Side-chain swaps in a minibinder against the MGS-like domain of carbamoyl phosphate synthase

The target is the MGS-like domain of the carbamoyl phosphate synthase large chain from Leuconostoc citreum.

Target sequence: IKVPQYGNVLFTVADADKAEAINLAKRFNNLGFALFATSGTGAHFAEQNLPVDILDKIAESDNNSVAALRSQRLQVVINTTQADDRAESDGRLIRNAAIENAVPLFTALDTVSAFLDVLESRSFTVNEMK

Starting minibinder, 85 residues: SLVELSKAILRVGVERGKELMRNIDNYSIEELEDIIHSYQNSINDFKRAKALPGSDKKILAKAIELRTNIKNMLIERVKRLKAMQ

Predicted structure:
């Protein structure tokens, strides 16, 4: 499995993580990734003027995160939960779909930061060589 | 590469751990519980990365060990703070 360098990244994060997720989403966007989000996360991104495509709840529409995972439209999934959150049905289904379809899944933002450090390092290095 | 990701994971873990320890006295019980939860999710992410062909298993095992040790210390700190309530 290759480390993805470009493509579509889905954010669906707990409320407490939304502020840090904005900074990470900006870094993905600067690398050329298109941002996707579930409605709550996407509303937050839109308030910060990030271009984002909203994916609907699984029960409400065919334009949902699991469908996007099954069709391989997403290259990275970022899903976090709160310590006192009840298991949400969409989050569990999204995590399972990512695993079943071999889409890289991150459940902690520090891991995402490490991933971005690698991607940004490679982009900077390539630029310097050319 | 997955080796580069493995190294980045350890580096971020060390730096986040240092920052946590510098600020440990400033976190509330609720904040510490959120950090503990995040640490468990980080451990789970590191285990998934470790399972991938091409990852640096020794580096990721060290990252997991470091995160686990700090998580356990935080759990103990929360217990002590709650006993003082």
């Amino acid at each position: 499995i290759k480390v993805p360098q470009y493509g579509n990244v889905l954010f669906t994060v707990a409320d407490a993580d939304k502020a840090e997720a904005i900074n990470l989403a900006k870094r993905f966007n600067n690398l050329g990734f298109a941002l996707f989000a579930t409605s709550g996360t996407g509303a937050h991104f839109a308030e910060q003027n990030l271009p984002v495509d909203i994916l609907d709840k699984i029960a409400e529409s065919d334009n949902n995160s699991v469908a996007a995972l099954r069709s391989q439209r997403l290259q990275v999934v970022i899903n976090t939960t709160q310590a006192d959150d009840r298991a949400e049905s969409d989050g569990r289904l999204i995590r399972n779909a990512a695993i079943e379809n071999a889409v890289p899944l991150f459940t902690a933002l520090d891991t995402v930061s490490a991933f971005l450090d690698v991607l940004e390092s490679r982009s900077f290095t390539v630029n310097e060589m050319k | 590469s997955l080796v580069e990701l493995s190294k980045a994971i350890l580096r971020v873990g060390v730096e986040r751990g240092k920052e946590l320890m510098r600020n440990i006295d400033n976190y509330s019980i609720e904040e510490l519980e959120d950090i503990i939860h995040s640490y468990q999710n980080s451990i789970n992410d590191f285990k998934r990365a470790k399972a991938l062909p091409g990852s640096d298993k020794k580096i990721l095992a060290k990252a997991i060990e470091l995160r686990t040790n700090i998580k356990n210390m935080l759990i103990e700190r929360v217990k002590r703070l709650k006993a003082m309530q």

Every structure and every change in binding described here is predicted, not measured.

In the first round, R11→W in the binder is expected to lower affinity for the target sharply. R11, on helix 1, forms a salt bridge with target D117, whereas the tryptophan variant cannot be placed on the target with confidence. A bulky, neutral ring cannot replace the charge pairing, which may explain the loss. The starting design remains the parent, the best design so far and the one to which the next swap is made.

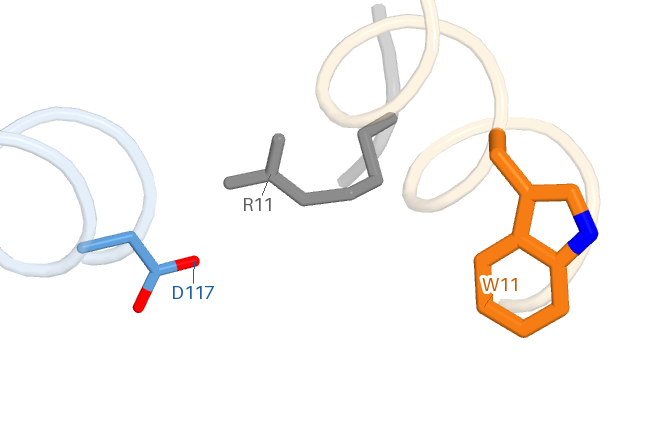
R11→W overlaid on the parent's pose near target D117, with the old side chain gray, the new one orange and target residues blue. These views use one predicted model apiece and draw its polar contacts as dashes; the discussion ignores those that don't recur across predictions.

The R16→Y variant is predicted to engage the target more strongly than the parent does. On helix 1, arginine makes a salt bridge with target E20 and rests against target D110. Tyrosine keeps both partners, reaching E20 through a hydrogen bond, while binder E4 eases away from target V118. A positive charge thus seems dispensable here, and a stiff ring with a polar tip may fit better than a flexible chain. Y16 is carried forward.

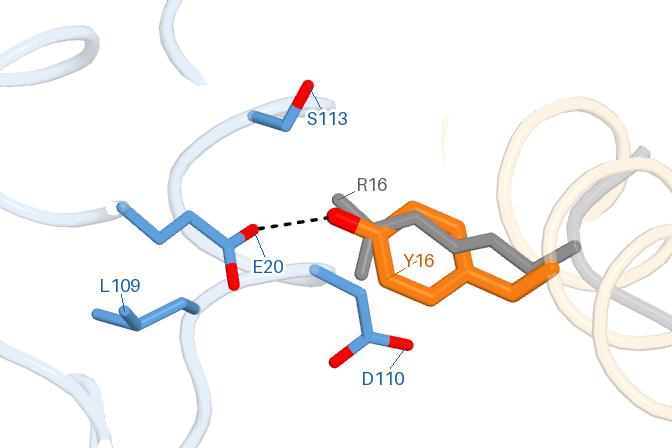
R16→Y with target E20, L109, D110 and S113.

Once E4→Y is in place, the binder is modelled to bind much more loosely. E4, near the start of helix 1, only grazes target V118, and the tyrosine variant has no reliable binding geometry. The ring may be hard to accommodate, but so faint an original contact does not explain so large a loss. E4 stays.

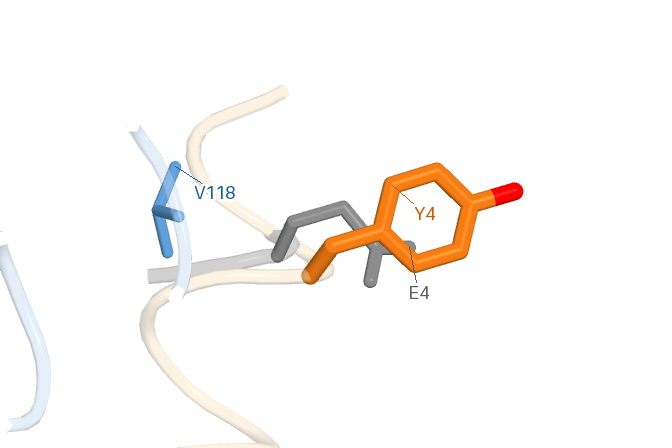
E4→Y overlaid on the parent's pose beside target V118.

R48→K in the binder is expected to lower affinity greatly. In the parent, this helix 2 arginine hydrogen-bonds to target T107; with lysine, the arrangement of the complex becomes uncertain. Both residues are positive, so the difference probably lies in the longer reach of arginine or in its flat guanidinium group, which can donate hydrogen bonds in several directions. The parent is unchanged.

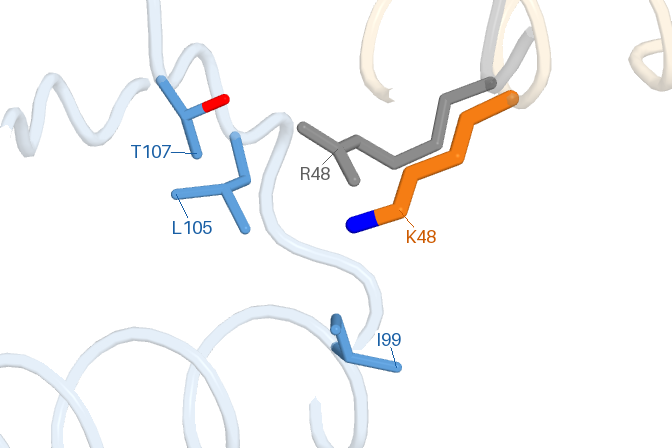
R48→K overlaid on the parent's pose with target I99, L105 and T107.

The R48→E variant is predicted to engage the target far less strongly than the parent. The hydrogen bond to target T107 disappears, the glutamate finds no lasting partner, and the binder sits differently on the target. Since keeping the charge and reversing it both cost heavily, the position appears to depend on the particular shape and bonding of arginine. R48 is retained.

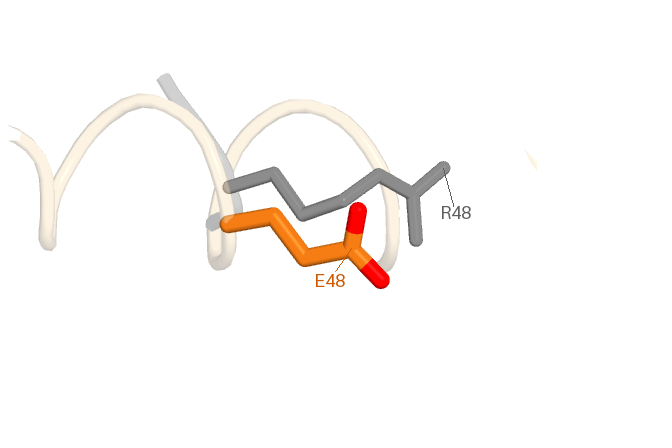
R48→E, with the parent binder overlaid on the variant's pose and no target residue near enough to draw.

With A8→M and N41→L introduced together, the computed binding is much looser. A8 on helix 1 lies against target A114, and N41 on helix 2 both touches target T107 and shares a backbone hydrogen bond with it. The double variant yields no dependable complex. Methionine may crowd a close approach, or leucine may suit a polar site poorly, but the round cannot separate the two. Neither swap is kept.

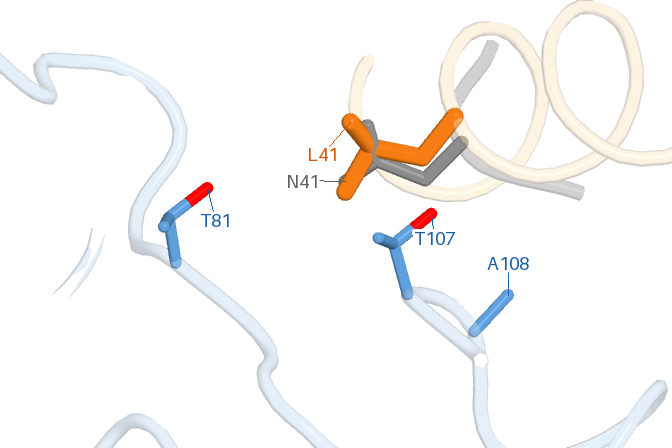
N41→L overlaid on the parent's pose with target T81, T107 and A108.

E4→M in the binder is expected to lower affinity for the target. Methionine settles against target V118, which glutamate only brushes. Such a nonpolar pairing would ordinarily look favorable, so the contacts do not account for the result. Glutamate may help in another way, since a negative charge often stabilizes the first turn of a helix. The parent stands.

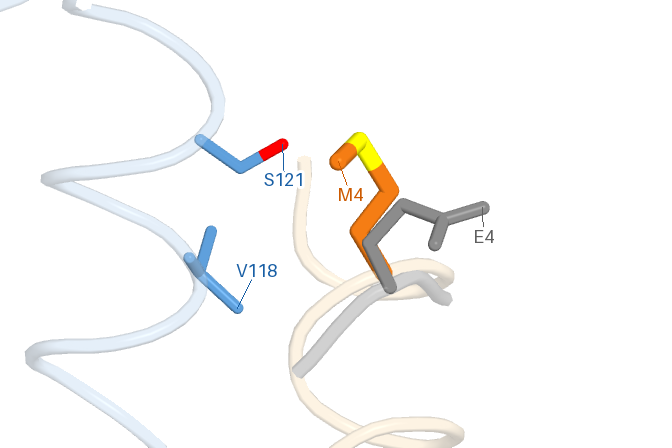
E4→M with target V118 and S121.

The L2→V variant is modelled to engage the target much less strongly than the parent. L2 opens helix 1 and has no persistent target contact in this parent, yet with valine the binder's placement is unreliable. No lost contact explains this. Valine branches at its β-carbon and favors helices less than leucine does, so an effect on the binder's own structure is possible. L2 is kept.

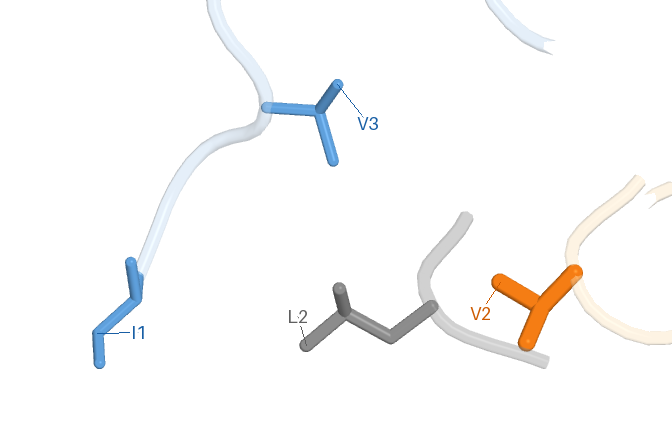
L2→V overlaid on the parent's pose near target I1 and V3.

Once E4→I is made, the binder is predicted to hold the target far more loosely. The light touch of glutamate on target V118 gives way to a complex with no trustworthy geometry. Tyrosine, methionine and isoleucine have now all fared worse here, which suggests that the charge or polarity of glutamate is worth more than added nonpolar surface beside V118. The swap is dropped.

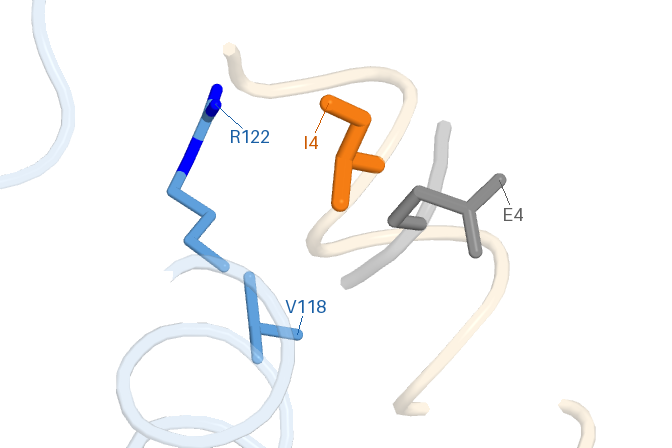
E4→I with target V118 and R122.

Y16→A and N41→D together are expected to lower affinity steeply. Alanine removes the ring that lies on target D110 and the hydroxyl that bonds to target E20. Aspartate keeps roughly the shape of asparagine beside target T107, but adds a negative charge near an already acidic surface. No convincing pose emerges, and either swap or both could be responsible. The parent keeps Y16 and N41.

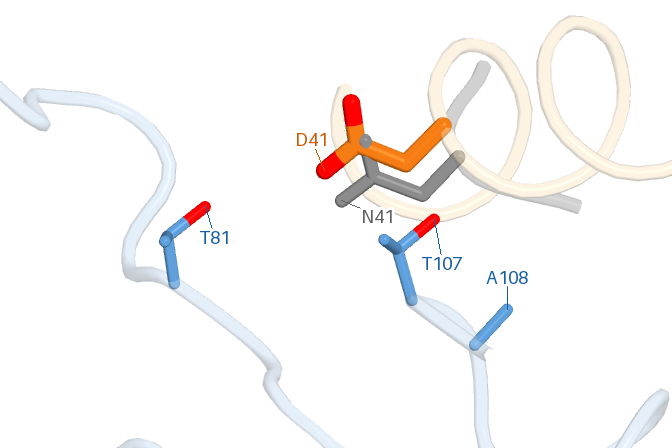
N41→D overlaid on the parent's pose with target T81, T107 and A108.

The A8→T variant is computed to engage the target far less strongly than the parent. Binder A8 meets target A114, a pairing of small side chains that lets two helices approach closely. With threonine, the docking is uncertain. This swap tests position 8 alone and suggests little tolerance for a larger, branched, more polar residue. A8 remains.

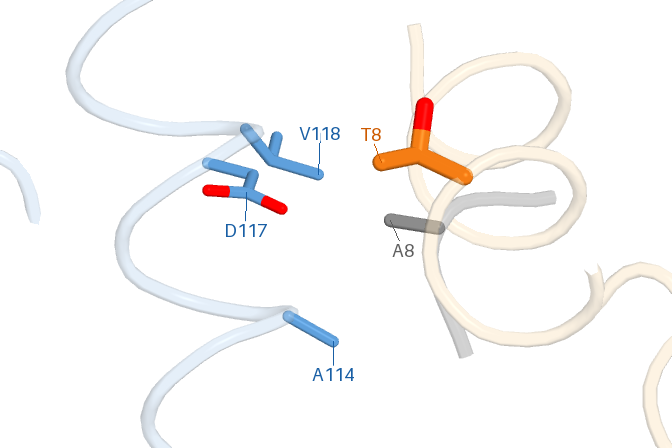
A8→T overlaid on the parent's pose with target A114, D117 and V118.

Once A49→I is in place, the binder is predicted to bind the target more tightly. Alanine at this helix 2 position makes no consistent contact, whereas isoleucine reaches just far enough to brush target F106, T111 and M129. Elsewhere, binder S1 gains a backbone hydrogen bond to target E128. The larger side chain may begin to fill a mostly nonpolar gap, although its contacts are light and the distant bond may contribute. This variant becomes the parent.

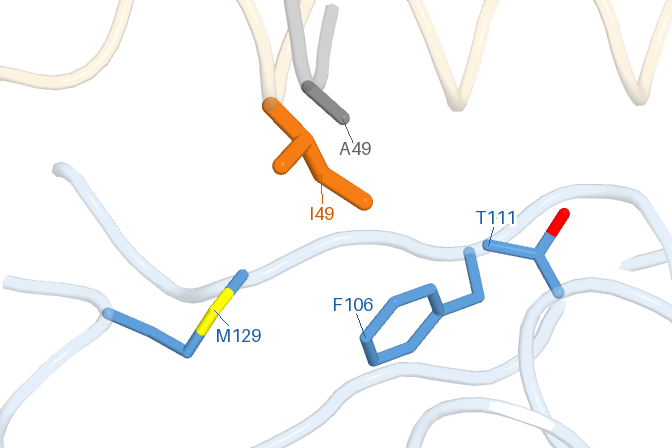
A49→I with target F106, T111 and M129.

D45→M in the binder is expected to lower affinity severely. D45, on helix 2, nestles against target F106, T107 and T111, and it hydrogen-bonds to the backbone of T107 and A108 and to the side chains of T107 and T111. A short carboxylate is well suited to gathering backbone amides and hydroxyls where a loop enters a helix. Methionine cannot reproduce that network, which probably explains why no well-defined complex is found. D45 stays.

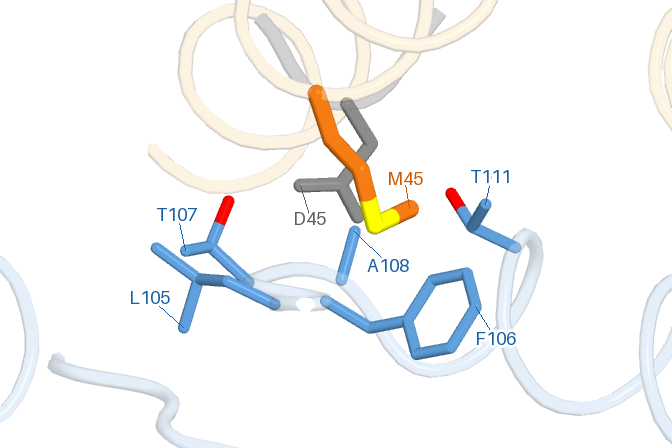
D45→M overlaid on the parent's pose with target L105, F106, T107, A108 and T111.

The variant carrying E30→K and F46→V, both on helix 2, is predicted to engage the target more strongly than the parent. E30 has no regular partner, while lysine lightly touches target Q82 and D84. F46 presses on target T111, which valine only skims. In addition, binder Y16 now lies against target E20 and S113, and binder D34 gains a hydrogen bond to the backbone of target A83. Lysine may complement the acidic D84, and the smaller valine may let the helices settle closer, but neither can be credited alone. Both swaps pass into the new parent.

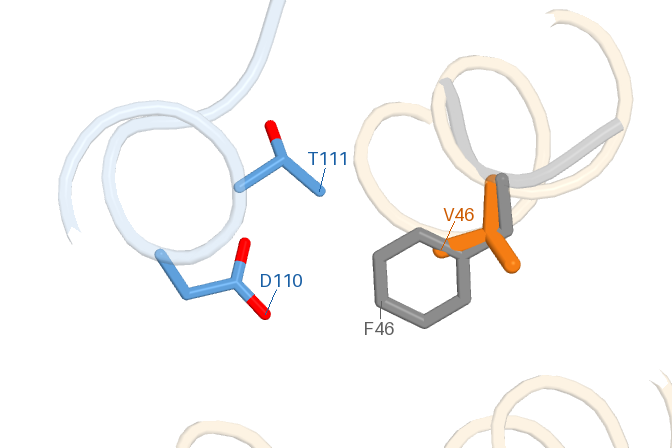
F46→V with target D110 and T111.

With S1→H and S42→H in place, the binder is modelled to bind more loosely. S1, at the binder's N-terminus, makes backbone hydrogen bonds with target S123 and E128; histidine loses them and only grazes target R122. On helix 2, H42 preserves the serine's hydrogen bond to target D110 and adds packing against A108 and D110. Binder L5 gains contact with target A114, but binder D34 loses its bond to target A83. The lost hydrogen bonds may outweigh the new packing, though the share of each swap is unknown. Neither is carried forward.

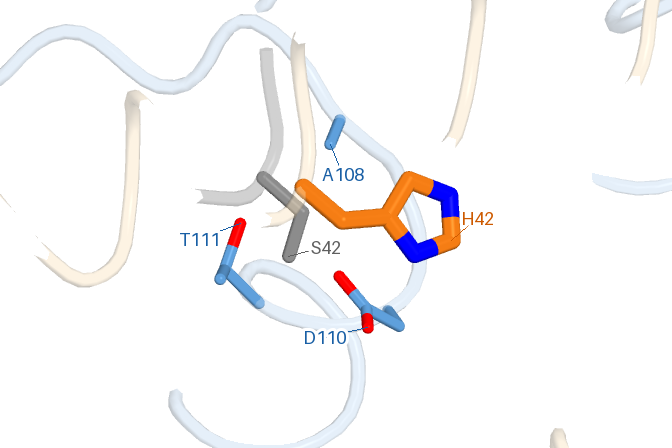
S42→H with target A108, D110 and T111.

D45→H in the binder is expected to lower affinity by a wide margin. Histidine still touches target F106 and bonds to T111, and it finds a new hydrogen bond to the backbone of target L105. However, the bonds to target T107 and A108 vanish and the binder shifts, separating its N41 from T107 and its D34 from target A83. As with methionine, the likely cause is the loss of a compact carboxylate that satisfies several donors at once. The parent is retained.

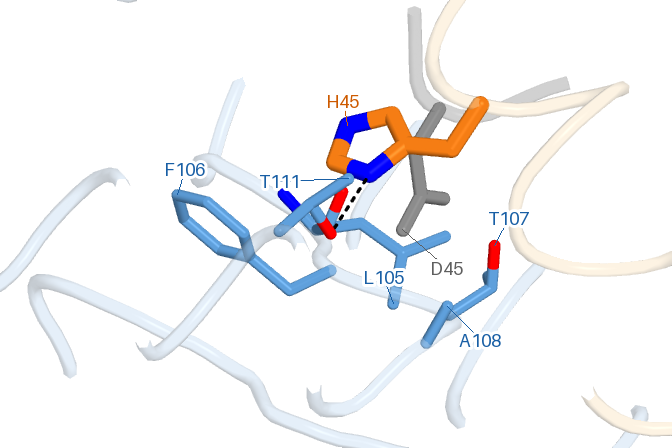
D45→H with target L105, F106, T107, A108 and T111.

The best design overall carries R16→Y, E30→K, F46→V and A49→I. It is predicted to bind far better than the starting design, and its interface is modelled with confidence.

Final sequence: SLVELSKAILRVGVEYGKELMRNIDNYSIKELEDIIHSYQNSINDVKRIKALPGSDKKILAKAIELRTNIKNMLIERVKRLKAMQ

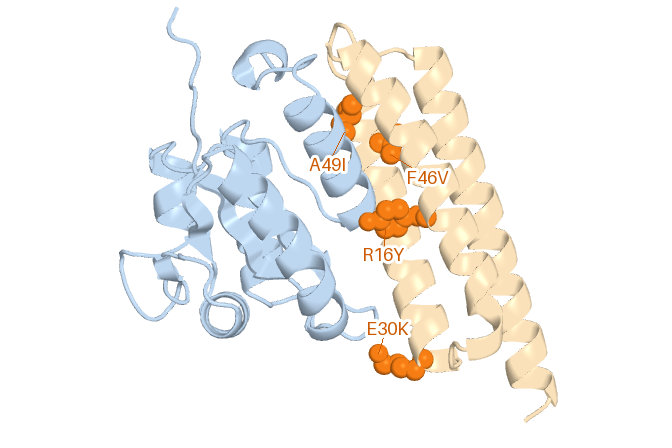
The whole final complex, with the target pale blue, the binder pale orange and the side chains that differ from the start as orange spheres.

The predictions favor a binder whose helix 2 meets the target stretch from L105 to T111 with precisely fitted polar groups: aspartate at position 45 for the hydrogen-bond network, arginine at 48, which rests on target L105 in the final model, and probably asparagine at 41, which is varied only in paired swaps. Around them, binder H37 and D34 bond to target T81 and A83, while binder S42 and R67 engage target D110. Isoleucine is preferred to alanine at binder position 49, and lysine at 30 with valine at 46 is favored as a pair.

On helix 1, the favored design lays nonpolar L5, A8, I9 and V12 along the target helix bearing A114, F115 and V118, with a small residue at 8 and a tyrosine at 16 that both packs and bonds to target E20. Binder L2, E4 and R11 are best left in place on this evidence. The predictions argue against replacing D45 or R48, enlarging A8, or trading the charged residues at 4 and 11 for hydrophobic ones, even where the trade adds a contact.